The target was a DUF1876 domain-containing protein from Catenulisporales: MDLNVKRWRANVFLFEEDGETAATAVLETGANTIHGVGSAKRNPADFDVEGIGDELAAGRALIALGRRLLGITEEDIAQVEGHPVHVSE

The starting binder was a nanobody, numbered sequentially along its chain: EVQVVESGGGLVQPGGSLRLSCAASGFTLGSDLLYLGWYRQAPGNQHERVAIIIADDITFYPDSVKGRFTISRDNAKNTGYLQMNSLKSEDTAVYYCAAMDVHNPDKEYWGQGTQVTVSS

Backbone model:
């Protein structure tokens, strides 16, 4: 039995100023470094919950990272098979 | 070895413009950049952040320079820039470029600084 364990590292960095938060999620896969970016702007009229900008920006960054990872996977498969494919989430 | 080196400082009259450059080596701004920032320090003061650019060219500026300063990068030249317009005497300082790459997120690399003097 040939169990192969791979380790990937993900980091999320947050940048905040004047009620605006941006986040960068970075995934290191050994072969690639992939990132996703997300942001959250507070509308003073709509929103006054402390810290929620962080969660929104980070969540959006992680979703963007995941979409990019899946897009790279579909592209790799299409190149090997010579036709477009779609991988369900 | 990661390095950043500033250039473009000098003497300029109030209302004038100046563009600073931050040449990066040892990492690639287009693919490896976590952030690139410009800071300034006048005598007797702490460093003040004046611009940051992160992935996908999202930028942040404090109110003191917003609308007058613009951070940018040219990935083909591996160089960041700070365009400074409508300069005021209070913008006089040593300006530093600082960068962080995604592969070593515990370490911030600082240049040696370039003097900007705004004087009549």
């Amino acid at each position: 039995m040939d169990l192969n364990v791979k380790r990937w590292r993900a980091n999320v960095f947050l940048f905040e100023e004047d009620g605006e938060t941006a986040a960068t999620a970075v995934l290191e896969t050994g072969a690639n470094t992939i990132h996703g970016v997300g942001s959250a702007k507070r509308n003073p009229a709509d929103f006054d919950v402390e810290g929620i900008g962080d969660e929104l920006a980070a969540g959006r960054a992680l979703i963007a990272l995941g979409r990019r990872l899946l897009g790279i996977t579909e592209e790799d498969i299409a190149q090997v098979e010579g036709h477009p494919v779609h991988v369900s989430e | 070895e990661v390095q950043v080196v500033e250039s473009g400082g000098g003497l300029v009259q109030p209302g004038g413009s100046l563009r600073l450059s931050c040449a990066a080596s040892g990492f690639t701004l287009g693919s490896d950049l976590l952030y690139l920032g410009w800071y300034r320090q006048a005598p007797g003061n702490q460093h003040e952040r004046v611009a940051i650019i992160i992935a996908d060219d999202i930028t942040f500026y404090p109110d003191s320079v917003k609308g007058r300063f613009t951070i940018s990068r040219d990935n083909a030249k591996n160089t960041g820039y700070l365009q400074m317009n409508s300069l005021k005497s209070e913008d006089t300082a040593v300006y530093y470029c600082a960068a962080m790459d995604v592969h070593n997120p515990d370490k911030e690399y600082w240049g040696q600084g370039t003097q900007v003097t705004v004087s009549s």

All structures and binding effects described here were computed, not observed in experiments.

The first design made the swap A55G in CDR2, where the alanine lay against target H35. The variant was predicted to be a weaker binder than its parent, the starting nanobody. It could not be placed reliably on the target, so its contacts were unknown. Losing the methyl group may have removed a small contact or made the loop too flexible.

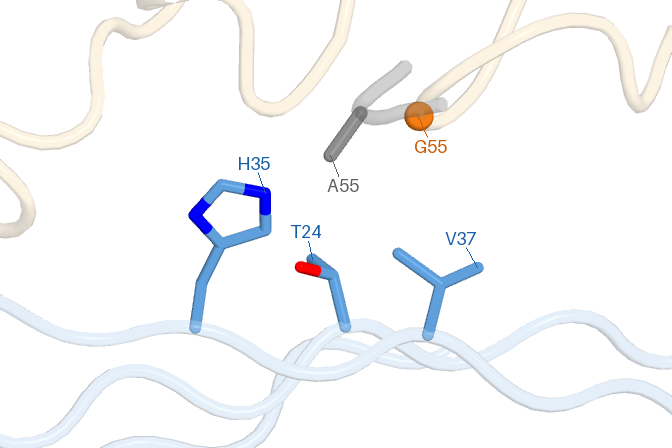
Binder swap A55G near target T24, H35 and V37, with the old side chain in gray, the new one in orange and target residues in blue. Here and below, any dashes link polar atoms that lie close in one sampled model; the description keeps to bonds found in a majority of the models.

I58R replaced a CDR2 isoleucine that packed against target A22 and V37. The swap impaired predicted binding, and no dependable bound arrangement emerged. A long, charged side chain was probably a poor match for these two nonpolar residues.

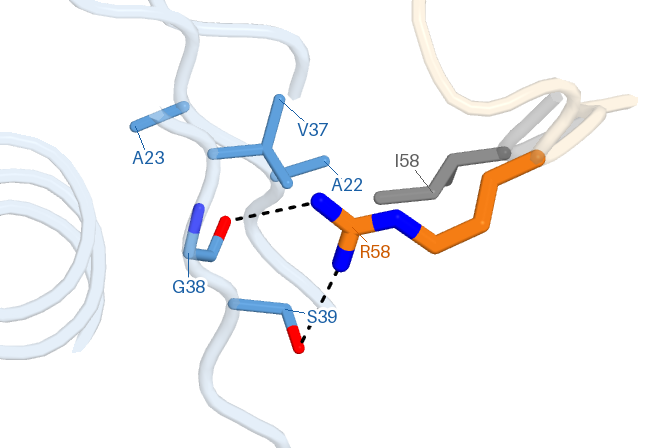
Binder swap I58R with target A22, V37 and S39.

I54D put an acid in place of the CDR2 isoleucine that rested on target F15. Modelled binding under I54D was impaired, and the starting nanobody remained the parent. The variant's position was uncertain, but a carboxylate beside a phenyl ring would likely give up water without finding a polar partner.

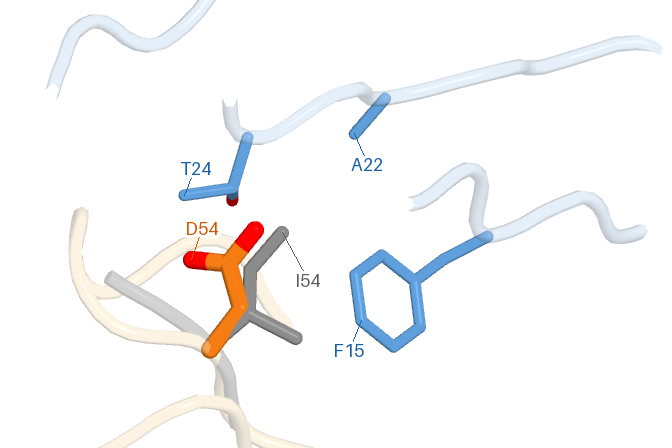
Binder swap I54D, laid onto the parent's pose, with target F15, A22 and T24.

F60M changed a CDR2 phenylalanine that contacted target F15, E20 and A22. Relative to the parent, it strengthened the predicted association. The methionine kept those partners and also reached target E16 and E17. Nearby, binder R49 formed a hydrogen bond to the backbone of target E16, binder P62 met target E17, and the backbone of binder D63 bonded to target D18.

The flexible side chain may have let this edge of the interface settle closer. That apparently outweighed the loss of the salt bridge from binder K66 to target D18, and of packing by binder L34 and I58 on target F15 and A22, respectively. This design became the parent.

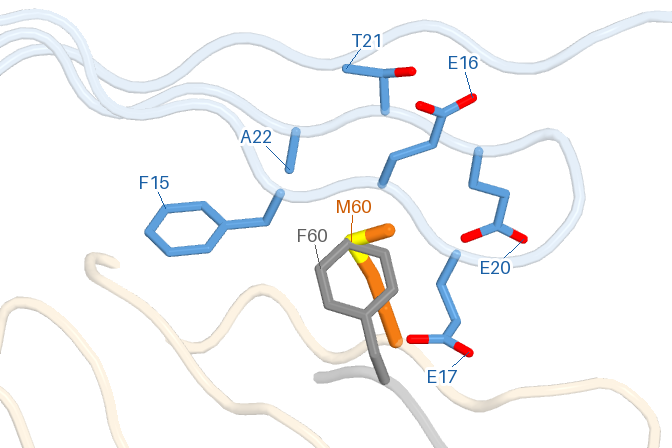
Binder swap F60M among target F15, E16, E17, E20 and A22.

L36M/M60F altered a CDR1 leucine with no consistent target contact and restored phenylalanine where methionine touched target F15, E16, E17, E20 and A22. The binder's predicted grip was thereby loosened. M36 found no lasting partner, and F60 did not reach target E16. The backbone hydrogen bond made by binder R49 disappeared, as did packing by binder I52 and P62. This partial reversal of the earlier gains pointed to position 60, although a cost from L36M could not be excluded.

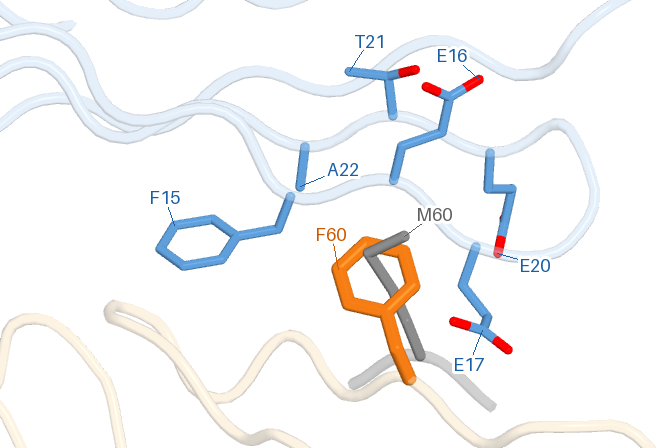
Binder swap M60F with target F15, E16, E17, E20 and A22.

M60R placed a positive charge where the methionine lay among target F15, A22 and three glutamates. The variant was predicted to be a far weaker binder than the parent and had no reliable placement. Although the neighbouring acids offered complementary charge, the site probably required nonpolar packing against target F15 and A22, which a guanidinium group would disturb.

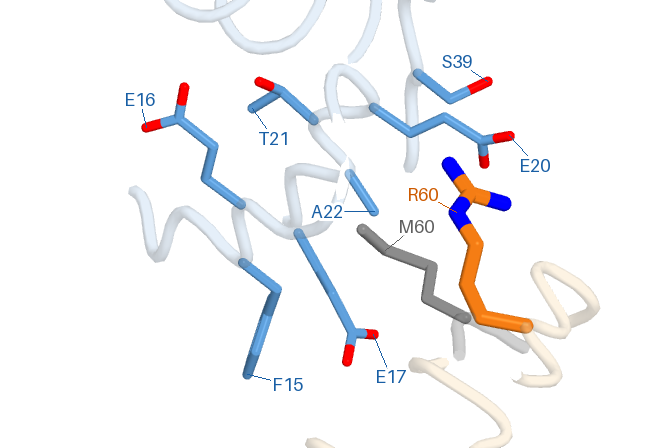
Binder swap M60R with target F15, E16, E17, E20 and A22.

I52M exchanged another CDR2 residue that leaned on target F15. The swap improved computed binding. M52 stayed on the same ring and binder L34 regained contact with it, while binder D63 stopped packing against target D18. An unbranched side chain may have fitted around target F15 more easily while keeping its surroundings nonpolar. The parent now carried I52M/F60M.

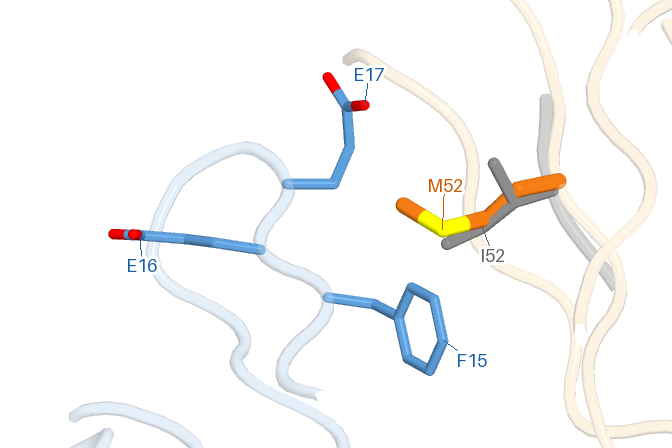
Binder swap I52M beside target F15, E16 and E17.

D56F removed a CDR2 aspartate that hydrogen-bonded to target H35 and touched target V37. Predicted binding was impaired under this swap. The phenylalanine lay against target H35, V37 and R68 but could not keep the hydrogen bond, and binder L34 came away from target F15 and T24. A small acid seemed to suit a site bordered by histidine and arginine better than added hydrophobic surface did.

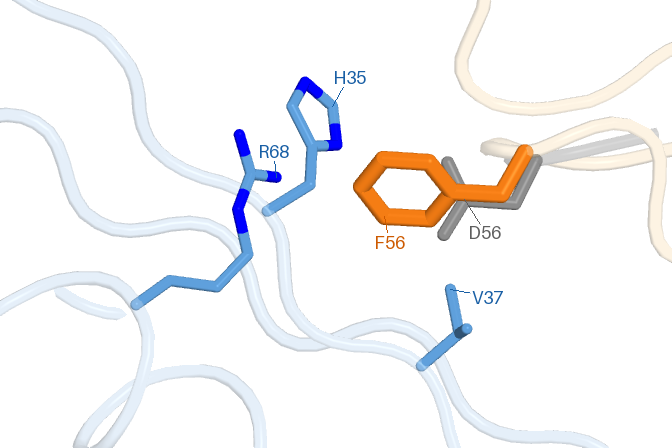
Binder swap D56F with target H35, V37 and R68.

Y61F took the hydroxyl from a CDR2 tyrosine that only grazed target E17 and D18. It did not appreciably alter the modelled association, and the parent was retained. The phenylalanine still brushed target E17, and the hydroxyl appeared to contribute little at this margin of the interface.

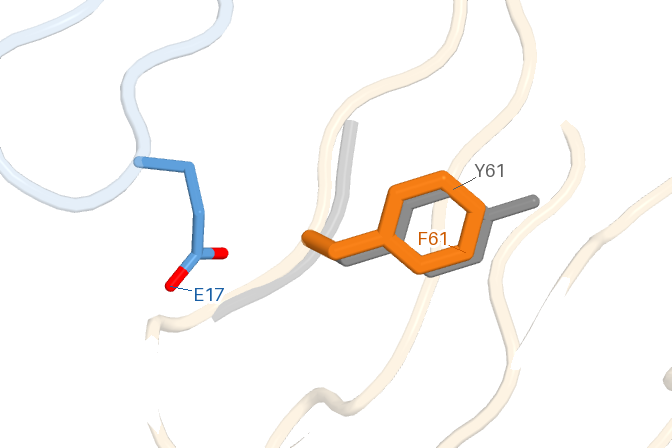
Binder swap Y61F near target E17.

The binder was next altered by L34G/Y61E, which replaced both that tyrosine and a CDR1 leucine packed against target F13, F15 and T24. Its predicted grip loosened greatly. G34 made only glancing contact with target F15 and T24, and E61 remained at the fringe of target E17 and D18. New packing of binder M100 on target F13 and a hydrogen bond from binder H103 to target E28 did not compensate. Lost hydrophobic cover and repulsion between acids were both plausible causes, but neither swap was tested alone.

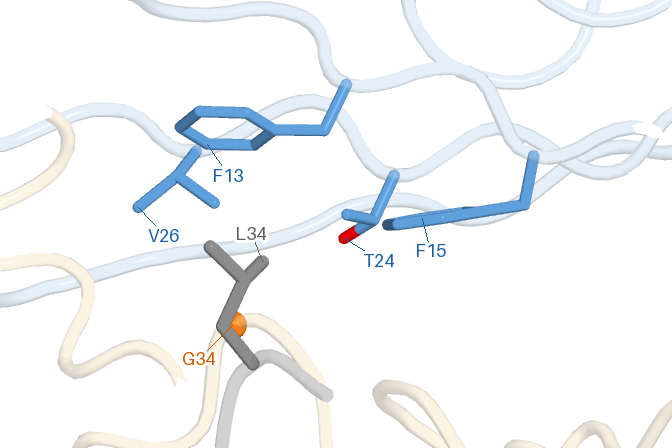
Binder swap L34G with target F13, F15, T24 and V26.

M60V shortened the methionine, which in this parent contacted target E17, E20 and A22. The variant was a much weaker binder in the predictions, and its bound position could not be established. Valine is nonpolar but short and branched near the backbone, so the result suggested that position 60 needed reach and flexibility as well as hydrophobicity.

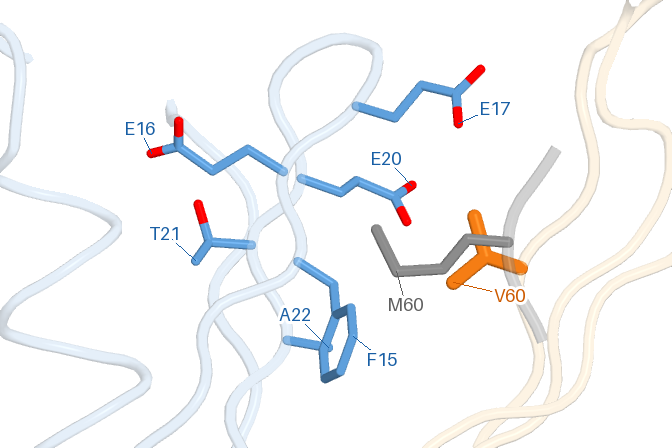
Binder swap M60V with target F15, E17, E20 and A22.

Y35R replaced a CDR1 tyrosine that sat against target F15. The swap impaired modelled binding. The arginine still touched that ring, and binder M60 added a contact with target T21, so the contacts did not explain the decline. An aromatic neighbour may simply have suited target F15 better than a charged one.

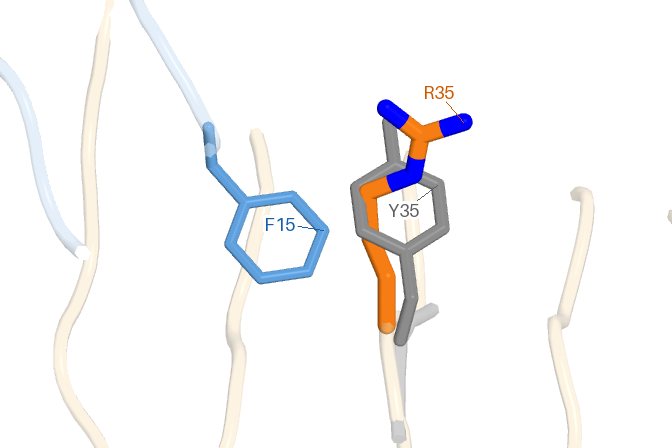
Binder swap Y35R beside target F15.

M60F/D101S changed the methionine lying on target E17, E20 and A22, together with a CDR3 aspartate that had no stable target contact. Computed binding under the pair was impaired. F60 held only target A22, and S101 remained unengaged. The links from binder R49, P62 and D63 to target E16, E17 and D18, all gained with F60M, were lost. This again implicated the phenylalanine, though the effect of D101S was not isolated.

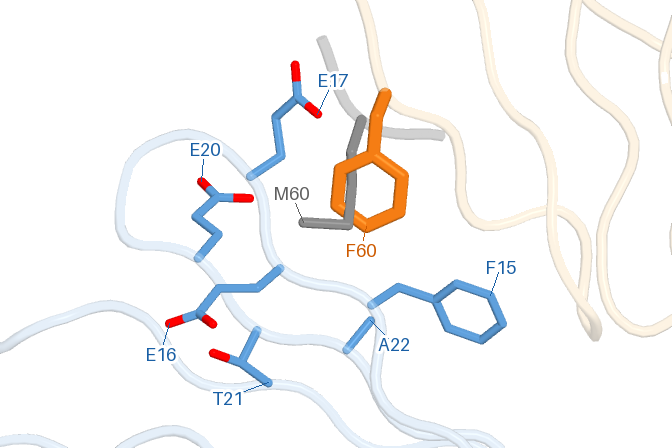
Binder swap M60F near target E16, E17, E20 and A22.

A55P introduced proline at the alanine next to target H35. Relative to the parent, it left the predicted association about the same and was not carried forward. The proline touched target T24 as well as H35, and binder D63, M100 and V102 gained contacts with target D18, F13 and T33, respectively. Binder L34, however, left target F15. The position evidently tolerated a rigid residue, and the gains and loss may have cancelled.

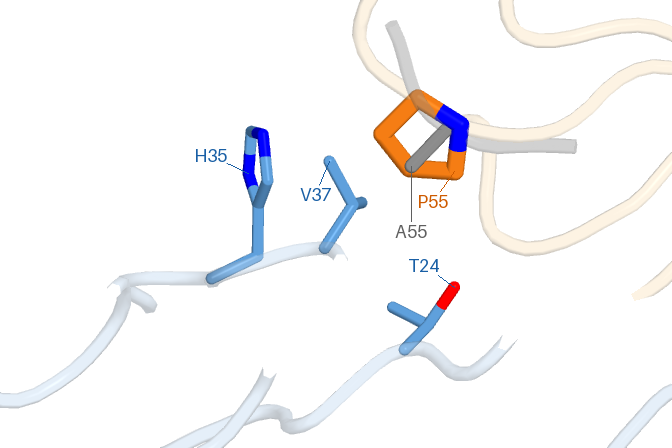
Binder swap A55P with target T24, H35 and V37.

I58T altered the binder at an isoleucine that by now only skimmed target V37. The modelled grip was thereby loosened. Threonine made faint contact with target A22 and V37, and although binder I54 reached target V37, binder D56 lost its hydrogen bond to target H35. The smaller, more polar residue probably covered this surface poorly and may have shifted the neighbouring loop.

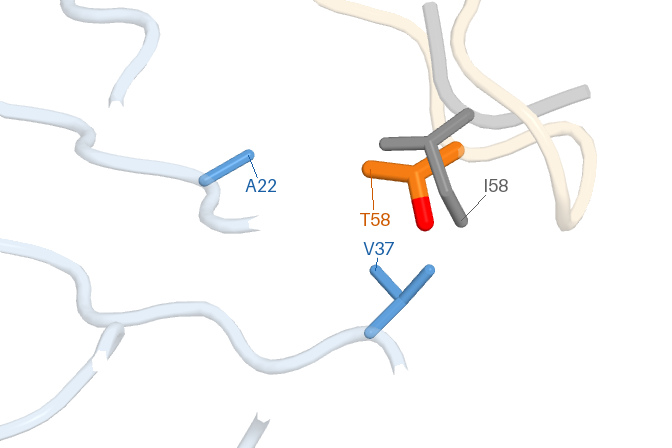
Binder swap I58T with target A22 and V37.

A55K/I58Y enlarged both the alanine on target H35 and the isoleucine at the edge of target V37. The variant was predicted to be a stronger binder than the parent. K55 lay along target T24 and H35, while Y58 covered target E20, A22, V37 and S39 and hydrogen-bonded to E20 and S39. Binder D56 added packing on target H35, and binder L34 lost it on target F15.

Tyrosine plausibly matched this site by offering a ring to the nonpolar residues and a hydroxyl to the polar ones beside them. Because the swaps came together, neither could be credited alone. Both were carried into the new parent.

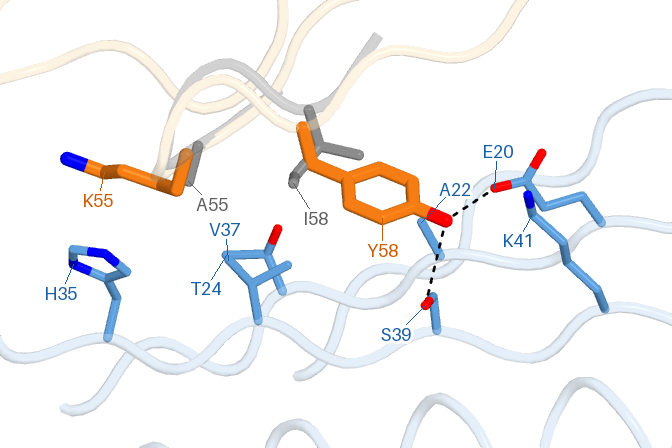
Binder swaps A55K/I58Y with target E20, A22, T24, H35, V37 and S39.

V102K replaced a CDR3 valine in marginal contact with target E28. The swap severely impaired predicted binding and was not kept. The lysine settled against target T33 and formed no salt bridge with target E28. Binder M100 gained contact with target F13, but binder Y58 lost its packing on target V37 and its hydrogen bond to target S39, and binder D56 no longer packed on target H35. The change in CDR3 may have shifted the whole nanobody at the expense of CDR2.

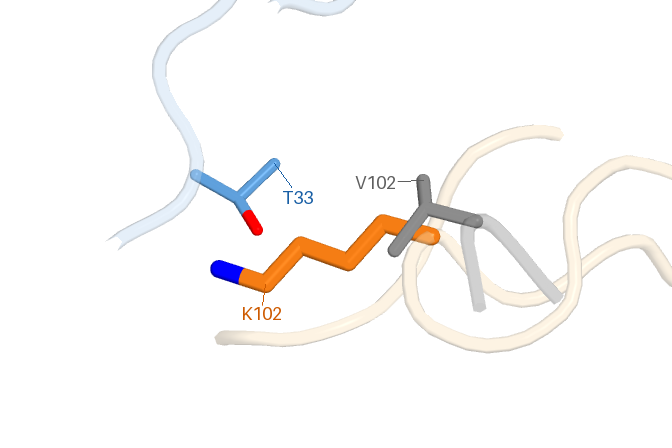
Binder swap V102K near target T33.

The best design overall carried I52M/A55K/I58Y/F60M and was predicted to bind far better than the starting nanobody, with moderate confidence in the modelled interface. Its sequence was: EVQVVESGGGLVQPGGSLRLSCAASGFTLGSDLLYLGWYRQAPGNQHERVAMIIKDDYTMYPDSVKGRFTISRDNAKNTGYLQMNSLKSEDTAVYYCAAMDVHNPDKEYWGQGTQVTVSS

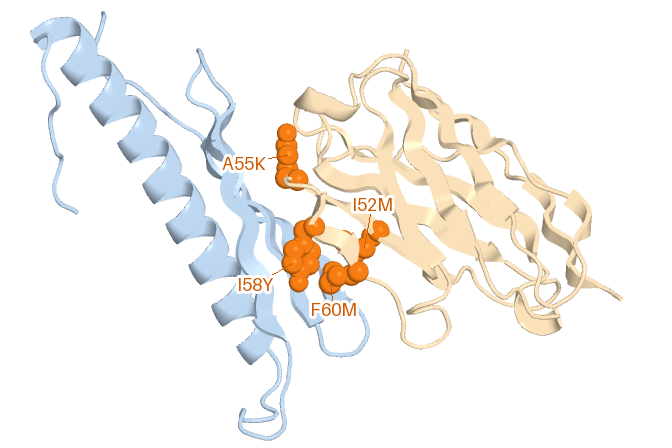
The final complex, with the target in pale blue, the binder in pale orange and the side chains that differ from the start as orange spheres.

Taken together, the predictions favored a binder that covered the exposed nonpolar residues of the target's strands, mainly with CDR2, and made polar contacts around them. Target F15 was best served by aromatic or nonpolar neighbours, namely binder Y35, M52, I54 and M60, while binder L34 and P105 covered target F13. Position 60 favored the long, flexible, uncharged methionine over phenylalanine, valine or arginine. Tyrosine at 58 and lysine at 55 were favored as a pair, the first spanning target E20, A22, V37 and S39 and the second lying on target T24 and H35. Position 56 favored aspartate, which in the final model hydrogen-bonded to target H35 and formed a salt bridge with target R68. Binder framework residues R49, P62 and D63 held the acidic stretch from target E16 to D18, with R49 forming a salt bridge to target E17.

The predictions disfavored arginine at binder positions 35, 58 and 60, aspartate at 54 and lysine at 102, even where an opposite charge lay nearby on the target. They also disfavored trimming side chains, as in A55G, I58T, M60V and the combined L34G/Y61E, and trading the hydrogen bond of binder D56 for nonpolar bulk.